Design review: a nanobody against a DUF2188 protein

The target is a DUF2188 domain-containing protein from Actinomycetes, or possibly one domain of it. The site spans a helical face and a neighboring strand.

Target sequence: MATSVTHEVWIELCSGGRAFVGQEIATRAEASAIANTWIRIARDEPDGMHETMTGSGIVVRGSAIVAVRVQKEVPRRPLAPPRDGSWL

Starting nanobody: QVQLQESGGGLVQAGSSLRLACAATGSIYSIPVMGWYRQAPGKQRGMVAIIDDEGNTSYADSVKGRFTISRDNAKNTVYLQMNSLKPEDTATYYCHAYILTKRGGVYTLHLYWGQGTQVTVSS

Predicted complex (target, then binder):
């Protein structure tokens, strides 16, 4: 097995723009859980400020989110975990 | 700052059981999904089991019926009960979580990995 399917999650904004909120997600189940989180943000946290991707600098208010989508990416190999586990 | 810490690995005979635990600590707002991946030497890392914050689970075909994932949201801890262990289950098991944190009034969702715990199943 040379490749695996990854998934992305993105949001549509009331302005008409789009932003990724998750990329390179190994399983559909994880992508769906992330999408559900963003659906709850839009519903329950309309005044909250949320960075779309870590380090993107793109911050959206929950009330600006009008749709959340899960989509497959091109197939790719899963990446190895960090050798030392220091992702903090 | 967020950390994941695994425990519960070890060396056991085929047919035995082990229970892994992974606790998430630090400034955590919520954890949409937690799970376990594993990697044997020379093989690709693969999903073993995942559980979302509503209790929905997903398992690799090779472990269905033998492994059970669960979580304790009050402790931010995920567990993997591994029954009927086989030599093929020998691997380093990594805790895996998407965790929402809040800093300066801004929420950010990020992927965290544990350091890994060794499970070795002898025949």
């Amino acid at each position: 097995m040379a490749t695996s399917v990854t998934h992305e999650v993105w949001i549509e904004l009331c302005s008409g723009g789009r932003a990724f909120v998750g990329q390179e997600i190994a399983t559909r189940a994880e992508a769906s859980a992330i999408a559900n989180t963003w659906i709850r943000i839009a519903r329950d946290e309309p005044d909250g400020m949320h960075e779309t991707m870590t380090g993107s600098g793109i911050v959206v208010r929950g009330s600006a989110i009008v749709a959340v989508r899960v989509q497959k990416e091109v197939p790719r190999r899963p990446l190895a975990p960090p050798r030392d586990g220091s992702w903090l | 700052q967020v950390q994941l810490q695994e425990s519960g690995g070890g060396l056991v005979q085929a047919g035995s059981s082990l229970r892994l635990a992974c606790a998430a600590t630090g400034s955590i707002y919520s954890i949409p999904v937690m799970g376990w991946y594993r990697q044997a030497p020379g093989k690709q890392r693969g999903m073993v089991a995942i559980i979302d914050d509503e209790g929905n689970t997903s398992y690799a075909d090779s472990v269905k019926g033998r492994f059970t994932i669960s979580r304790d949201n009050a402790k931010n801890t995920v567990y993997l009960q591994m029954n009927s262990l086989k030599p093929e289950d020998t691997a380093t098991y990594y805790c895996h979580a998407y965790i929402l944190t809040k800093r300066g009034g801004v929420y950010t969702l990020h992927l965290y990995w544990g350091q890994g715990t060794q499970v070795t199943v002898s025949s």

All structures and binding outcomes here come from computational prediction, and none is measured in an experiment. Numbering runs sequentially along each chain, without an antibody scheme.

The starting design, which is the first lead, meets the target helix from Ala29 to Arg40, while its CDR3 loop pairs with the backbone of target Met49 and Glu51. Each round mutates the current lead, and mutations carry forward only when the variant replaces it.

Round 1. Valine 33 to arginine comes with leucine 109 to asparagine. Val33 rests on target Ala33; Leu109 touches target Ile34 and hydrogen-bonds through its backbone to Thr54. Predicted affinity comes out far behind the current lead's. No reliable complex emerges, so polar replacements disrupting nonpolar contacts is only a possible cause.

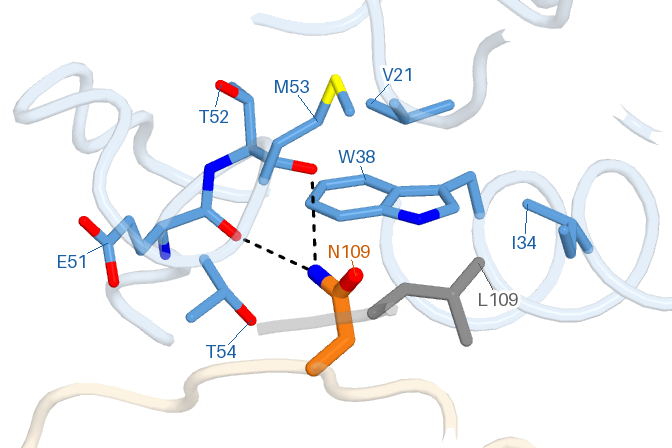
Leucine 109 to asparagine near target Ile34 and Thr54, with the old side chain gray, the new one orange and target residues blue. Here and below, any dashes link polar atoms that lie close in one sampled model; a bond that most other predictions lack is treated as absent in the text.

Round 2. Aspartate 53 to threonine accompanies valine 106 to proline. Asp53 forms a salt bridge with target Arg40, and Val106 lies against target Met49, His50, Glu51 and Val59. The variant is predicted to bind far less tightly. Its placement is uncertain, but proline may distort the adjacent strand pairing.

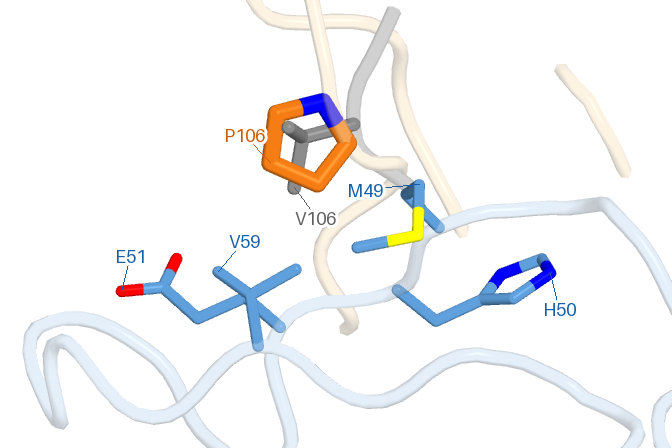
Valine 106 to proline, with target Met49, His50, Glu51 and Val59.

Round 3. Glutamate 54 to aspartate is paired with serine 58 to alanine. Glu54 makes a salt bridge to target Arg40, while Ser58 grazes target Ala29. The computed outcome is no real change in binding, and the current lead stays. Ala58 remains peripheral and the shorter Asp54 loses the bridge, which seems dispensable, perhaps because binder Asp53 supplies another.

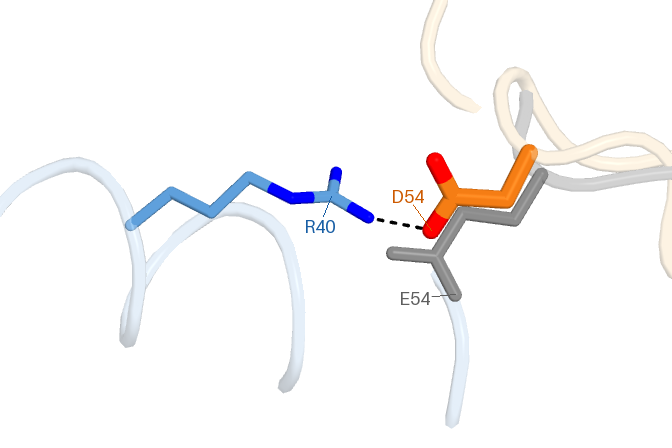
Glutamate 54 to aspartate, with target Arg40.

Round 4. Tyrosine 112 to phenylalanine alters a CDR3 residue with no persistent target contact. The mutation leaves an equally good predicted binder and is not kept. Phe112 also makes no lasting contact, so the hydroxyl probably contributes little.

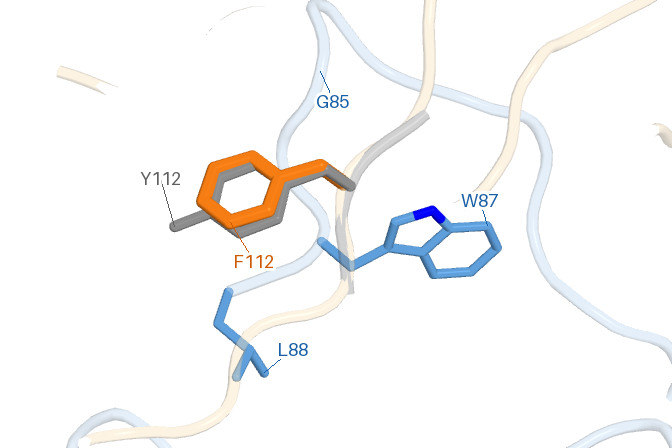
Tyrosine 112 to phenylalanine, with target Gly85, Trp87 and Leu88.

Round 5. The mutations are tyrosine 98 to leucine, glycine 105 to isoleucine and tyrosine 107 to leucine. Tyr98 contacts target Glu30 and Ile34, Gly105 brushes target Met49, and Tyr107 provides the strand pairing while leaning on target His50. Against the current lead, the variant is modelled as binding far more weakly. It has no dependable placement; lost aromatic packing or lost glycine flexibility could be responsible.

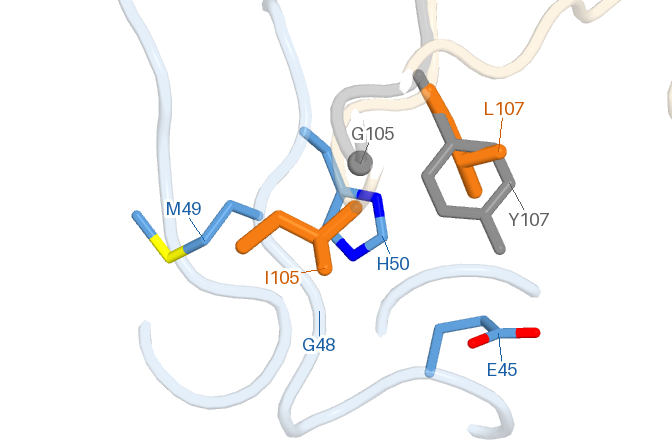
Tyrosine 107 to leucine and glycine 105 to isoleucine, with target Met49 and His50.

Round 6. Aspartate 53 to glutamine neutralizes a CDR2 partner of target Arg40. Predicted binding is on par with that of the current lead, which stays. Gln53 only skims the arginine. Together with round 3, this suggests that either salt bridge can go individually, and it points toward proline as the problem in round 2.

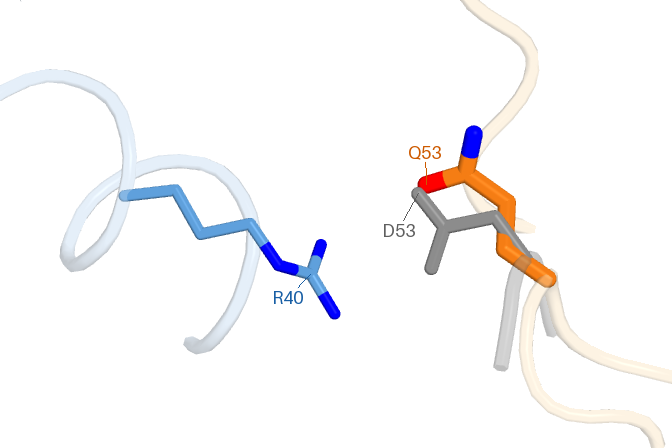
Aspartate 53 to glutamine, with target Arg40.

Round 7. Valine 33 to isoleucine and leucine 109 to proline change the residues resting on target Ala33 and Ile34, respectively. Predicted affinity comes out ahead, and the variant becomes the current lead. Ile33 reaches both target residues, while Pro109 meets target Thr52 and keeps the backbone bond to Thr54. The nanobody shifts: its Tyr98 gains a hydrogen bond to target Trp38, and its Tyr29 loses one to target Glu45. Fuller packing and a stiffer loop may both help.

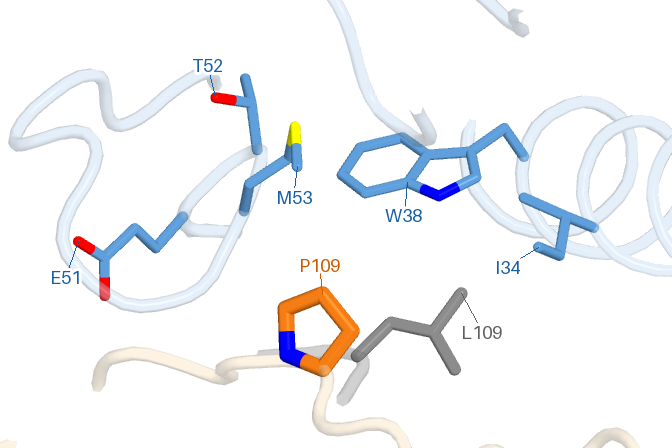
Leucine 109 to proline, with target Ile34, Trp38 and Thr52.

Round 8. Tyrosine 98 to phenylalanine comes with proline 109 to leucine. Tyr98 touches target Ile34 and Thr37 besides bonding to Trp38; Pro109 sits against target Thr52. The variant is expected to bind less tightly. The nanobody shifts again, placing Phe98 on target Ile25, Glu30 and Ile34, and Leu109 on target Ile34 and Thr37. Losing the hydroxyl bond or proline's rigidity could explain this.

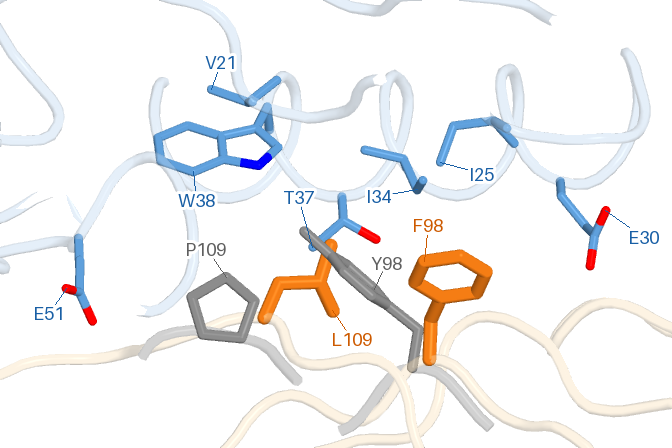
Proline 109 to leucine and tyrosine 98 to phenylalanine, with target Ile34, Thr37 and Trp38.

Round 9. Tyrosine 107 to arginine and proline 109 to asparagine replace the rings lying on target His50 and Thr52. The predicted outcome is a loss of binding. Arg107 keeps the strand pairing and adds a salt bridge to target Glu45, and Asn109 bonds to the target backbone, but binder His110 loses target Thr54. The new polar contacts may not repay the lost packing and rigidity.

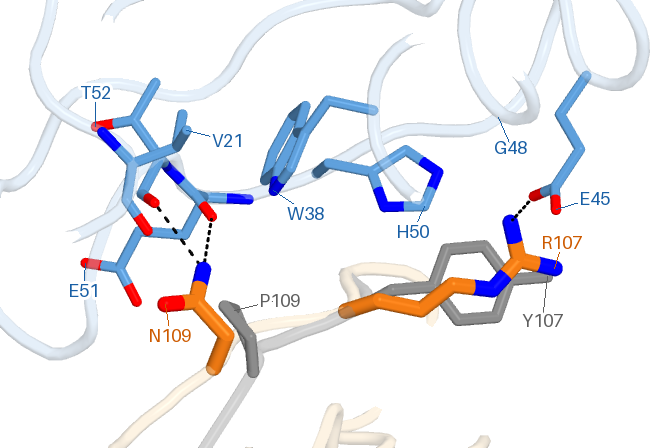
Proline 109 to asparagine and tyrosine 107 to arginine, with target Glu45, His50 and Thr52.

Round 10. Aspartate 52 to asparagine joins tyrosine 98 to isoleucine and threonine 108 to aspartate. Asp52 has no stable contact, Tyr98 lies on the target helix, and Thr108 bonds to target Glu51 and touches Thr54. The mutations leave a much weaker predicted binder. No trustworthy complex results, though ring loss and repulsion between Asp108 and target Glu51 are plausible causes.

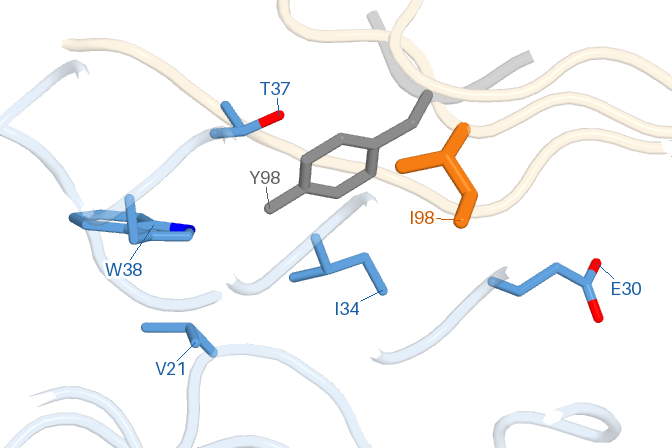
Tyrosine 98 to isoleucine, with target Ile34, Thr37 and Trp38.

Round 11. Proline 109 to tyrosine alone changes the residue against target Thr52. Compared with the current lead, the variant is computed to bind more weakly. Tyr109 reaches target Trp38 and retains the backbone bond to Thr54 but leaves Thr52, suggesting that proline's compact, constrained ring suits this position.

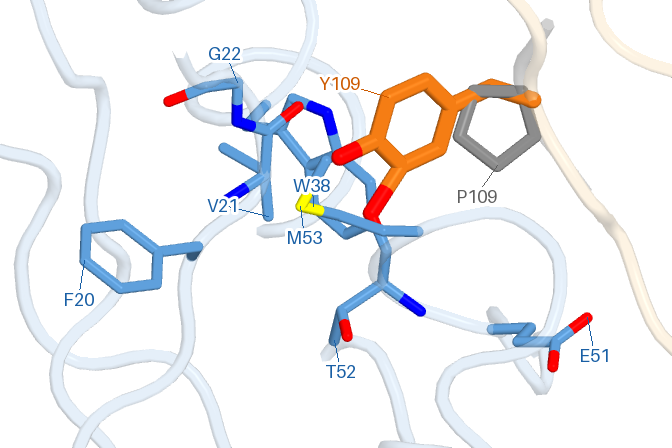
Proline 109 to tyrosine, with target Trp38 and Thr52.

Round 12. Threonine 108 to arginine replaces a residue that hydrogen-bonds to target Glu51 and contacts Thr54. Modelled binding is on par with that of the current lead, so threonine stays. Arg108 forms a salt bridge with target Glu51, apparently a fair exchange for threonine's contacts.

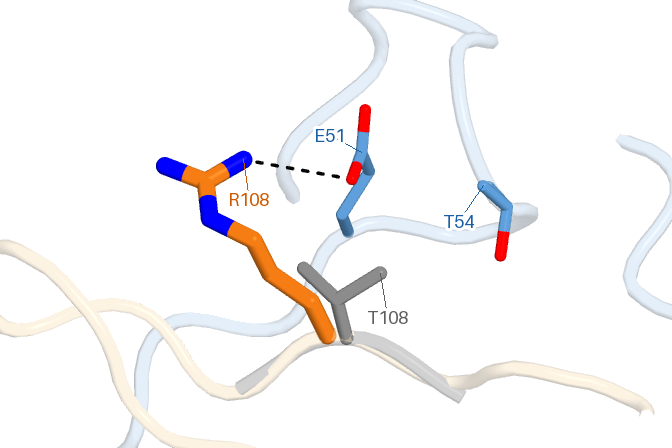
Threonine 108 to arginine, with target Glu51 and Thr54.

Round 13. Histidine 110 to glycine removes a side chain that touches and hydrogen-bonds to target Thr54. Predicted affinity comes out ahead, making this the current lead. Gly110 hardly reaches that threonine, but binder Pro109 now also meets target Trp38. Glycine's small size or backbone freedom may let the neighboring proline settle more snugly.

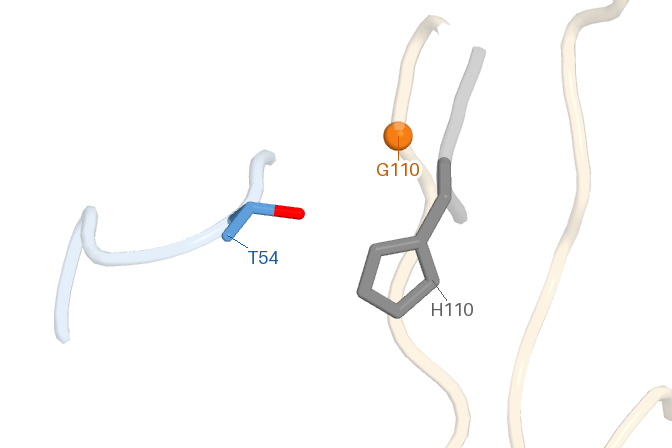
Histidine 110 to glycine, with target Thr54.

Round 14. Proline 109 to glutamine replaces a ring now lying among target Trp38, Thr52 and Met53. The variant is predicted to bind far less tightly. Gln109 retains target Trp38 and Thr54 and bonds to His50, but gives up Thr52 and Met53. Binder Glu54 and Leu111 also lose their hold on target Arg40 and Ile25, so proline may help position the wider interface.

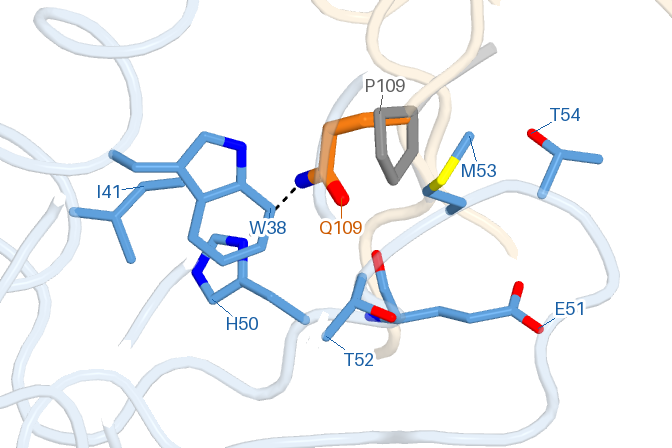
Proline 109 to glutamine, with target Trp38, His50, Thr52 and Met53.

Round 15. The mutations are leucine 100 to arginine, tyrosine 107 to lysine and leucine 111 to isoleucine. Leu100 grazes target Ile41, Tyr107 pairs with the target strand beside His50, and Leu111 rests on target Ile25. The computed outcome is a gain in binding, and all three enter the current lead. Arg100 lies along target Ile41 and bonds to His50, Lys107 preserves the pairing, and both form salt bridges with target Glu45. Ile111 makes only glancing contacts. Charge complementarity is the likely benefit, though no mutation is tested alone.

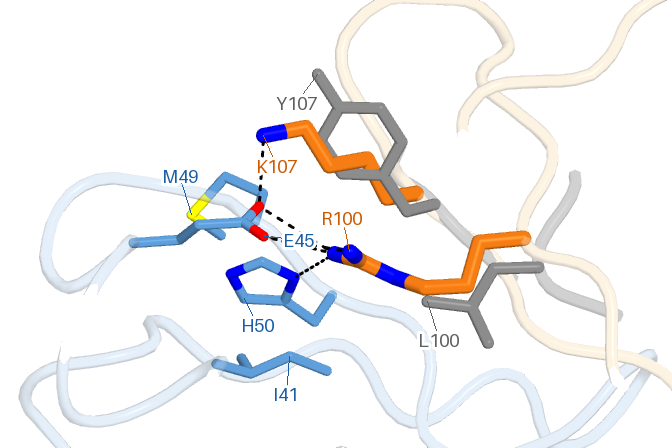
Tyrosine 107 to lysine and leucine 100 to arginine, with target Ile41, Glu45 and His50.

Round 16. Isoleucine 33 to leucine joins tyrosine 98 to threonine and proline 109 to leucine. Ile33 covers target Ala33 and Ile34, while Tyr98 and Pro109 both engage target Trp38. The mutations leave a weaker predicted binder. Leu33 contacts target Glu30 and Ala33, Thr98 scarcely reaches target Ile34, and Leu109 turns to target Ile34 and Thr37. Losing the contacts with the tryptophan probably contributes.

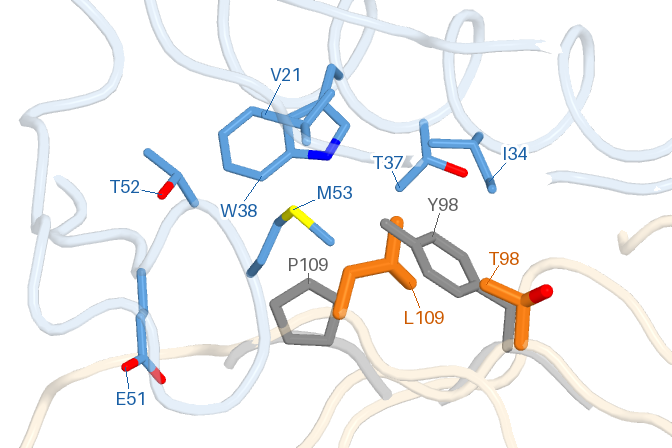
Proline 109 to leucine and tyrosine 98 to threonine, with target Ile34, Thr37 and Trp38.

Round 17. Arginine 100 to glutamine and lysine 107 to tyrosine replace both partners of target Glu45, while isoleucine 111 to glycine trims a residue brushing target Ile25 and Glu30. Against the current lead, the variant is expected to bind more weakly. Gln100 still bonds to target His50 and Tyr107 keeps the pairing, but both salt bridges vanish. This fits a role for charge, although binder His96 also loses target Glu30.

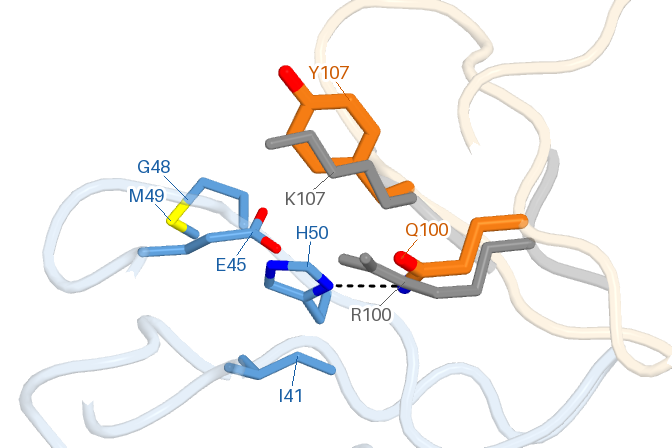
Lysine 107 to tyrosine and arginine 100 to glutamine, with target Glu45 and His50.

Round 18. Valine 106 to alanine, threonine 108 to glycine and proline 109 to alanine shrink side chains that together cover target Trp38, Met49, Glu51, Thr52, Thr54 and Val59. Predicted binding is weaker than that of the current lead. Ala106 holds only target Met49, Gly108 makes faint contacts, and Ala109 keeps just its backbone bonds to target Thr54. Backbone bonding seems to need side-chain packing around it.

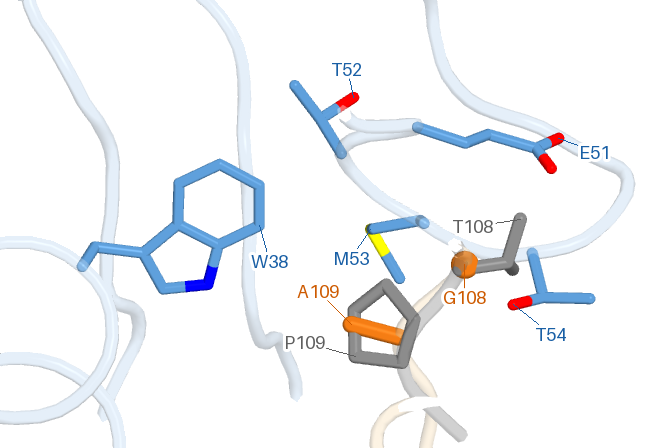
Proline 109 to alanine and threonine 108 to glycine, with target Trp38, Glu51 and Thr54.

The best design is the round 15 variant, predicted to bind far better than the start, with a confidently modelled interface. It carries Ile33, Arg100, Lys107, Pro109, Gly110 and Ile111.

Final nanobody: QVQLQESGGGLVQAGSSLRLACAATGSIYSIPIMGWYRQAPGKQRGMVAIIDDEGNTSYADSVKGRFTISRDNAKNTVYLQMNSLKPEDTATYYCHAYIRTKRGGVKTPGIYWGQGTQVTVSS

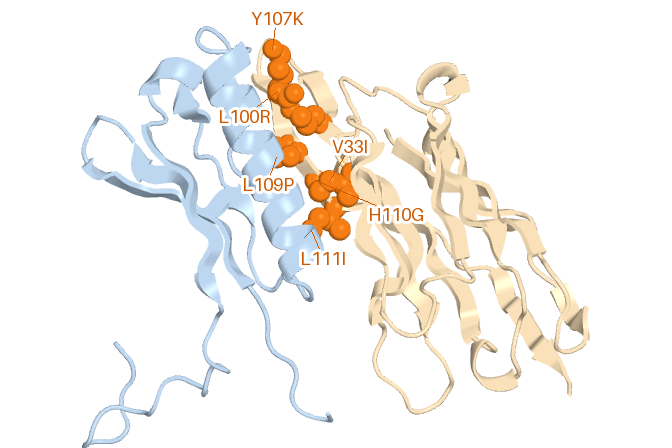
The final complex, with the target pale blue, the binder pale orange and side chains that differ from the start as orange spheres.

The predictions favor a binder that holds helix and strand together. On the helix, they favor nonpolar Ile33 over target Ala33 and Ile34, and Tyr98 with its ring on the helix and its hydroxyl at target Trp38. Binder Tyr37 and His96 bond to target Glu30 but are never varied. Acids at binder positions 53 and 54 meet target Arg40, and either bridge appears expendable on its own.

Along the strand, the predictions favor nonpolar Val106, backbone pairing at 107, and threonine or arginine at 108 facing target Glu51. They also favor rigid Pro109 followed by glycine, and positive side chains at 100 and 107 around target Glu45. They argue against replacing Pro109 and, on evidence from combined mutations only, against replacing Tyr98, stripping the strand-facing side chains, or placing arginine at 33, proline at 106 or aspartate at 108.